# Fitting a nanobody to a DUF3168 surface

How can one binder suit a surface where greasy side chains, bare glycine backbone and charges of both signs lie side by side? That was the problem posed by a site on a DUF3168 domain-containing protein from Enterococcaceae. Covering hydrophobic groups generally pays, but covering a charge costs energy unless a polar partner replaces the displaced water.

The target sequence: MKDKLSEVYDSLIRNEYISSTTKITESDEYRIKFYEYPSTGDKAGPMITIRPLKAQNDAYHGSDKELSIQFWYQIDVEGTYRTTIKQIQSEIKKEMKKMGFAQSDGGLDEYFSDTKRYVDARRYTGNTTIYDTEY

The starting binder, a 118-residue nanobody: QVQLVQSGGGLVQAGGSLRLSCAASVRLSKSVFMGWYRQAPGKQRELVADITYSGRAFYADSGKGRFTISRDNAKNTVYLQMNRLKPEDTAVYYCHAWDILKRKDLAWGQGTQVTVSS

The two are predicted to dock like this:
């Protein structure tokens, strides 16, 4: 795996509850996006946005030296049913813990009356080990 | 559309203090986080602190205990008070606004240099 964002995405879709609630009808895609959720994107169910709070390095080359890199992500869950949104974020927390992340301070847990949607946004931080490798 | 105008910054000796300000050109909705990122030479841009509309602040470990973020919603302005500055705090600091409901960056400030001499 060369990209931690893709690793997080893959972990989330392997979770049955997350994947089933975010799967786009008649598609191979999910309502899970990086950085921002497009205004033209599917909104028929719960939506997840994964955003780095710290820019990520490219993969290292030319060394077998072990490195430790800190990752910070905000993962936002939005939708019309509060209990579903809370359960999705609970499952996300379990998956992030398996990847070595812990929930950190910050984020948001609110209802927005203008849109009538709930948002549960949490932050996750962790360190991972990487190795320089040749491609 | 949204412009963030930064002020403050500059050169200060280690142990000193600086206050950064960032004003938005328009009123921001309740869904907007405001905050500060920094980028030191040769380093990646990283979150320093941010604050919700209701005033709930978050601080990265690098500035926790030394930095204080505050927000004046009536003025559409966020402030970062930086105390006990260290040479390691030397970086360009960028104000940032993110709309959690629109799921998108609204704006970045122009950047202001903070230099902490030993």

Residues were numbered sequentially along each chain, not by an antibody scheme. A script chose the mutations, and each candidate was built on the best design so far, the template. All structures and binding outcomes were computed, and none was measured.

## 1. K30R+F58W

K30R+F58W, when placed in the starting template, shifted predicted binding favorably. In the binder's CDR1, K30 had only grazed target F112, whereas R30 formed a salt bridge with target E110. In CDR2, F58 had rested on target D105 and G106. The larger W58 also reached target W72 and R123 and hydrogen-bonded to D105, including its backbone. Binder R56 lost a hydrogen bond to target G107. This candidate alone could not separate the two mutations, and both entered the template.

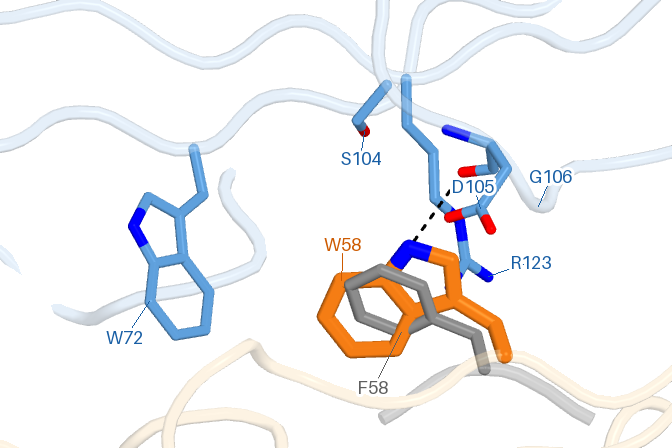
F58W beside target W72, D105, G106 and R123, with the old side chain gray, the new one orange and target residues blue. In every panel, a dashed line is a polar contact in that particular model; a bond that most other predictions lack is treated as absent in the text.

## 2. W58Y

With W58Y, the template was predicted to remain the better binder. Tyrosine still lay against target W72, D105 and G106, but lost the R123 contact and the hydrogen bonds to D105. Binder E46 also lost its salt bridge to target K54. The indole's breadth and hydrogen-bonding geometry probably suited this patch better, and W58 stayed.

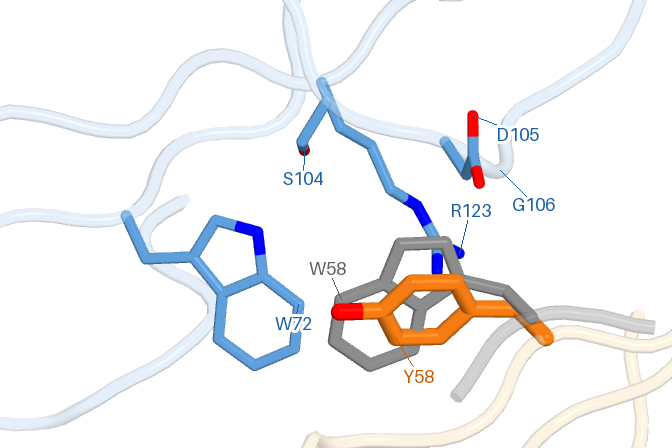
W58Y beside target W72, D105, G106 and R123.

## 3. K104E

The binder bearing K104E was expected to stick about as well as the template. In CDR3, K104 had leaned on target E36, while glutamate found no lasting partner. Reversing a charge beside an acid might have been costly, so the tie suggested that this contact contributed little. The template kept K104.

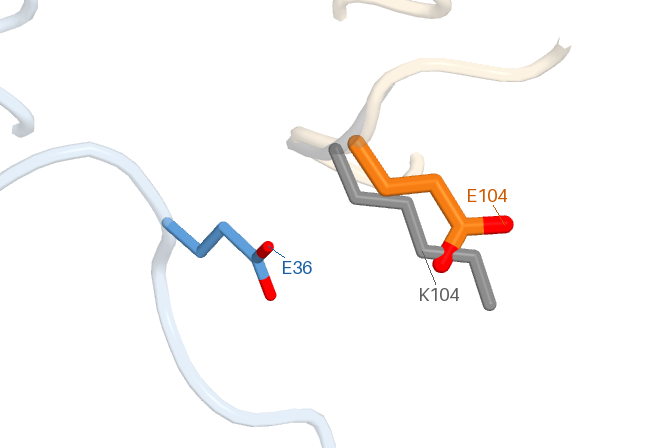
K104E beside target E36.

## 4. K104F

Computed affinity after K104F stood about level with that of the template. Phenylalanine touched target E36 as lysine had, although binder E46 lost its contacts with target K54 and W72. With a base, an acid and an aromatic ring faring alike, binder position 104 appeared permissive. The mutation was not kept.

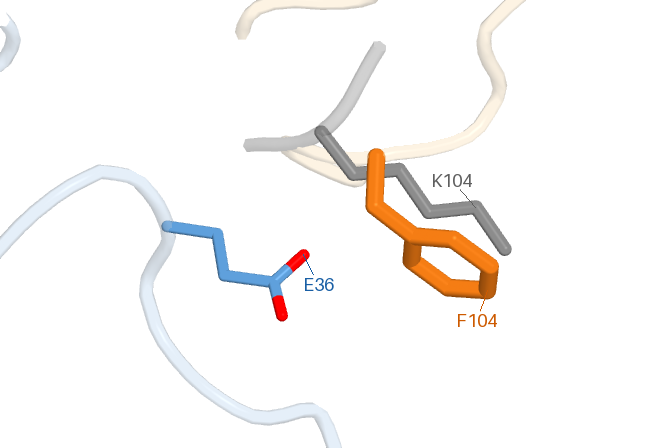
K104F beside target E36.

## 5. D50W

With D50W in place, predicted binding fell sharply. In the binder's CDR2, D50 had formed a salt bridge with target R123. Tryptophan removed that charge and added considerable bulk, either of which might have disrupted the fit. No reliable bound structure emerged to show new contacts, and D50 stayed.

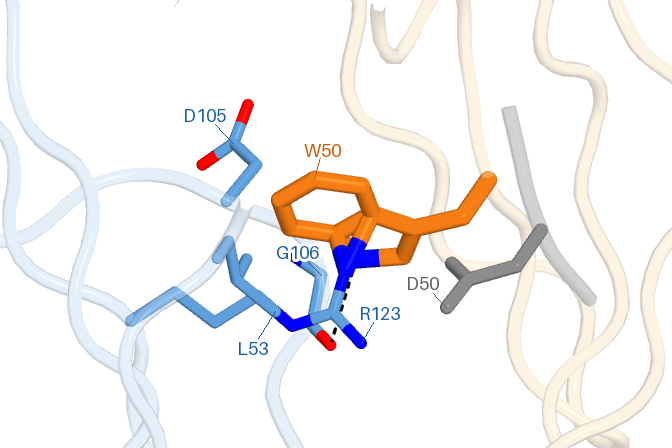
D50W beside target L53, D105, G106 and R123.

## 6. R30K

Relative to the template, R30K probably bound about the same, by the prediction. Restoring lysine traded the salt bridge with target E110 for a glancing touch on target F112. Because this candidate differed from the start only by F58W, it pointed to the tryptophan as the source of the first gain. The template retained R30.

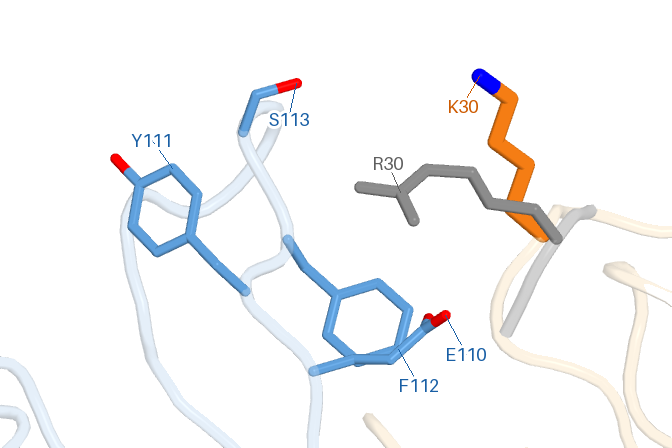
R30K beside target E110 and F112.

## 7. D50Y+W58H

D50Y+W58H shifted modelled binding far in the unfavorable direction. The pair removed the acid facing target R123 and shrank the ring that had spanned target W72, D105, G106 and R123. The binder could not be placed with confidence, and the damage could not be divided between the mutations. Neither was carried forward.

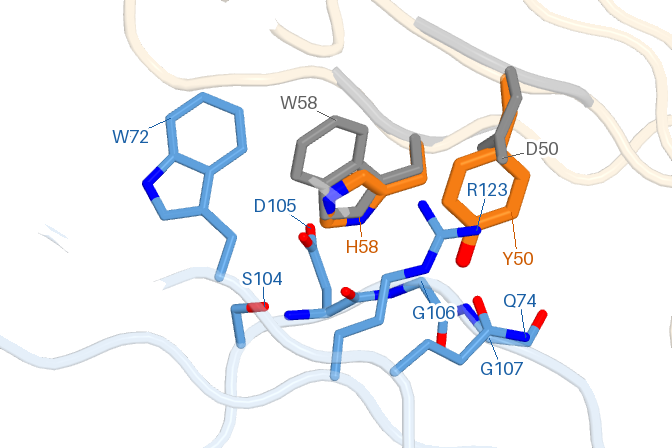
D50Y+W58H laid onto the earlier design's pose, near target W72, Q74, D105 and R123.

## 8. D50E

Against D50E, the template was predicted to be by far the better binder. Glutamate preserved the charge that had paired with target R123 and added just one methylene, yet it gave no trustworthy complex. Negative charge alone thus seemed insufficient, and the site probably required aspartate's short reach. The template was unchanged.

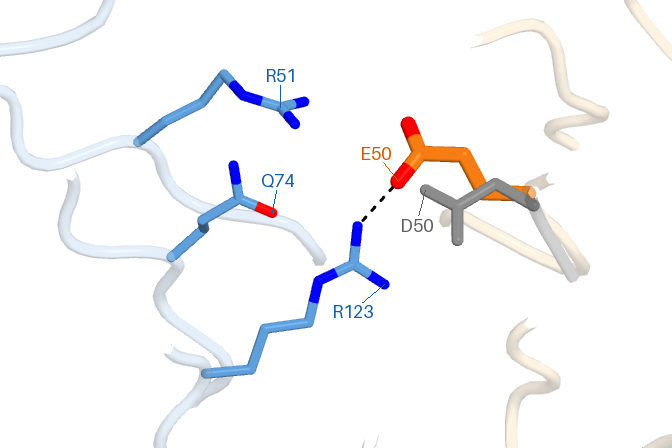
D50E beside target R51, Q74 and R123.

## 9. F33L+D50R

The binder bearing F33L+D50R was expected to stick far worse than the template. In CDR1, F33 had covered target G107 and L108, and leucine offered no flat ring in its place. R50 put a long, positive side chain where the partner of target R123 had been. The bound arrangement was too uncertain to interpret. Earlier results made D50R the likelier culprit, but F33L was not tested alone. Both were dropped.

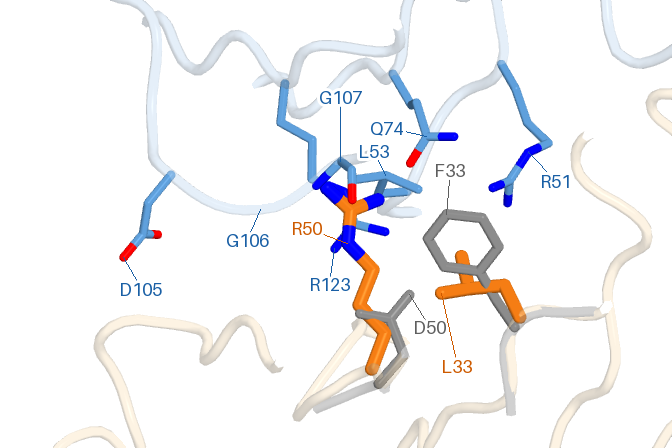
F33L+D50R laid onto the earlier design's pose, near target R51, G107 and R123.

## 10. R103K

Predicted affinity after R103K stood above that of the template. In CDR3, R103 had touched target E36 and Y37 and formed a salt bridge with target E78. Lysine kept that bridge, settled against target Y37, M47 and E78, and made a main-chain hydrogen bond to the backbone of target Y37. Shedding the broad guanidinium group may have let the loop seat more closely. The gain came even though binder D105 now sat near the like charge of target E36. K103 joined the template.

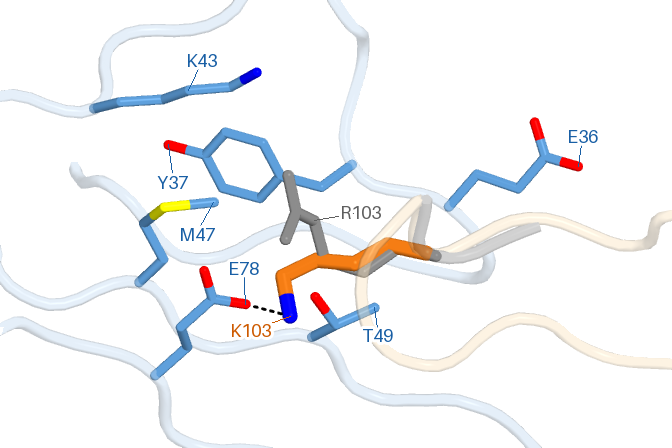
R103K beside target E36, Y37, M47 and E78.

## 11. K103N

With K103N in place, computed binding stayed about level. Asparagine gave up the salt bridge to target E78 and the backbone bond to target Y37, but touched target E36 and Y37 and hydrogen-bonded to target T49. Binder D105 no longer crowded target E36, and binder S54 gained a hydrogen bond to target E110. These exchanges may have balanced, so a positive charge seemed optional here. K103 remained.

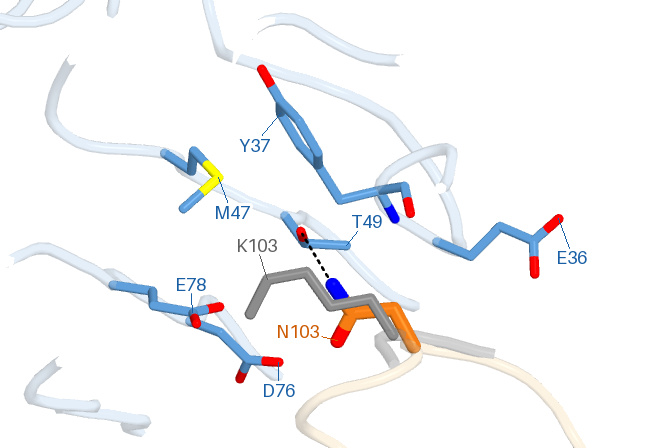
K103N beside target E36, Y37, T49 and E78.

## 12. W58F+L101Y

Relative to the template, W58F+L101Y was predicted to bind far worse. Phenylalanine lacked the indole of W58, which had bonded to target D105, while tyrosine enlarged a CDR3 residue that had rested on target F112. No dependable pose was found. The starting binder had docked with F58, so L101Y or the combination may have added to the harm, but neither mutation was isolated. Both were discarded.

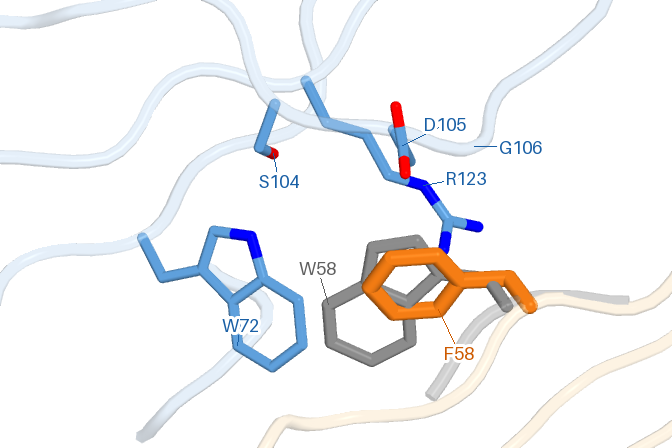
W58F beside target W72, D105, G106 and R123.

## 13. W98Y

W98Y, when placed in the template, shifted predicted binding favorably. In CDR3, W98 had lain against target E36 and R51. Tyrosine kept the R51 contact and added a hydrogen bond to target D76, although binder Y37 lost its own bond to target R51. A phenol plausibly served both neighbors, offering a ring to the arginine and a hydroxyl to the acid. Y98 was carried forward.

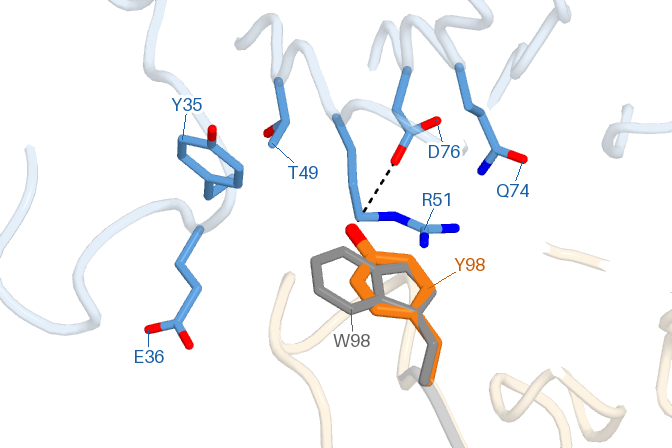
W98Y beside target E36, R51 and D76.

## 14. T52I

With T52I, the template was predicted to be outperformed. In CDR2, T52 had only brushed target G107 and L108, and isoleucine did likewise while also skimming target E110. A more hydrophobic side chain near L108 may have helped, but such faint contacts did not explain the gain. I52 entered the template.

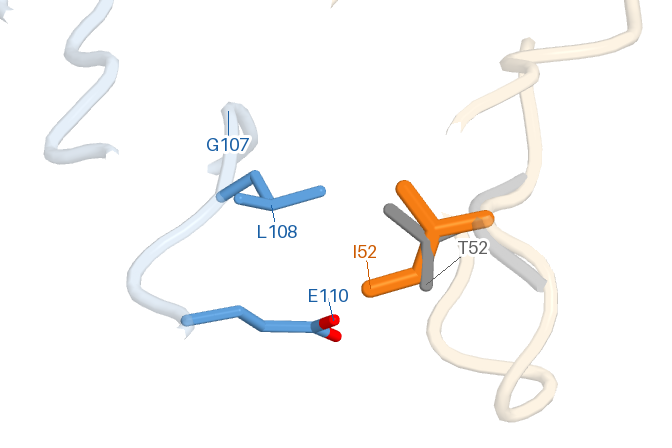
T52I beside target G107, L108 and E110.

## 15. S31H

The binder bearing S31H was expected to stick worse than the template. Serine and histidine at this CDR1 position both met target F112, so the contacts offered no clear cause. The larger imidazole may simply have fitted less comfortably. S31 stayed.

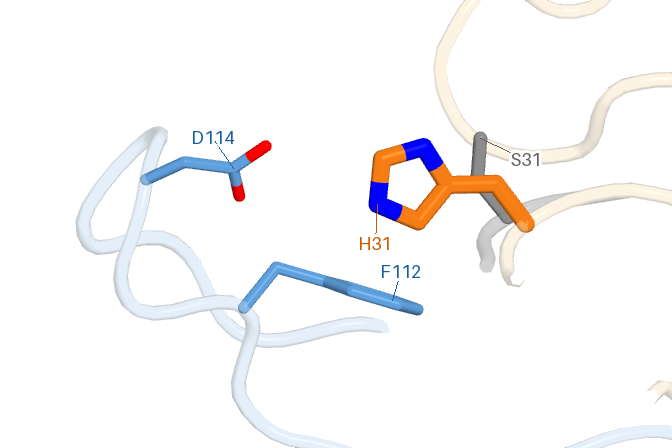
S31H beside target F112 and D114.

## 16. S54N+W58K

Modelled affinity after S54N+W58K stood below that of the template. In CDR2, S54 had grazed target E110, and asparagine held no consistent contact. K58 formed a salt bridge with target D105 and still touched G106, but abandoned target W72 and R123. Binder Y98 also lost its bond to target D76, while binder Y53 gained one to target E110. The loss of the broad ring was a plausible cause, although S54N could not be excluded. Neither mutation was kept.

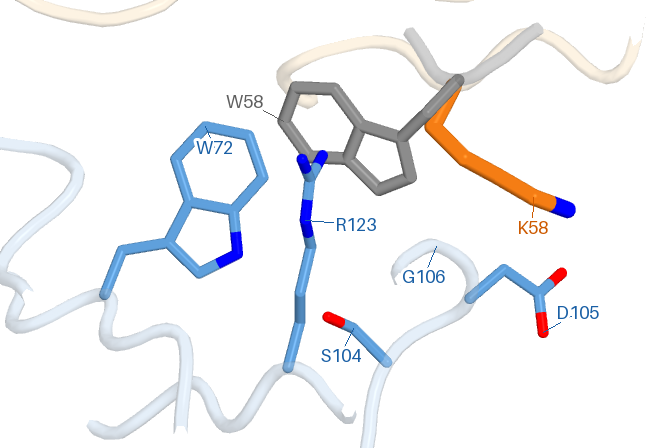
W58K beside target W72, D105, G106 and R123.

## What this target wanted

The best design carried K30R+T52I+F58W+W98Y+R103K and was predicted to bind far better than the start, with a confidently modelled interface.

Its sequence: QVQLVQSGGGLVQAGGSLRLSCAASVRLSRSVFMGWYRQAPGKQRELVADIIYSGRAWYADSGKGRFTISRDNAKNTVYLQMNRLKPEDTAVYYCHAYDILKKKDLAWGQGTQVTVSS

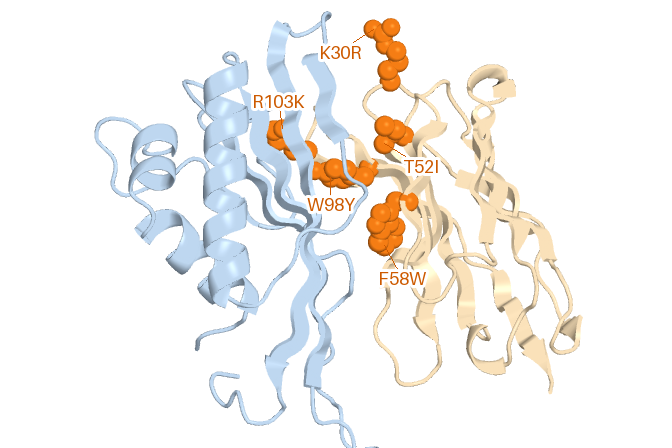
The whole final complex, with the target pale blue, the binder pale orange and side chains that differ from the start as orange spheres.

The predictions favored a short acid at binder position 50, facing target R123, together with tryptophan at 58 to span target W72, D105, G106 and R123. In CDR3, they favored tyrosine at 98 for target R51 and D76, and a polar residue less bulky than arginine at 103, where lysine and asparagine fared alike. They also preferred isoleucine to threonine at binder position 52, for unclear reasons.

Around these, binder F33, I100 and L101 covered the hydrophobic patch at target L108 and F112. Binder framework residues 44 to 47 ran along target residues 53 to 57, with backbone hydrogen bonds and a salt bridge to target K54. Neither set of contacts was tested by a single mutation. Binder positions 30 and 104 tolerated the changes tried, and R30 ended up paired with target D114 instead of E110.

The predictions argued against histidine at binder position 31, against giving up the tryptophan at 58 and, most strongly, against anything larger than aspartate at 50, even with the same charge.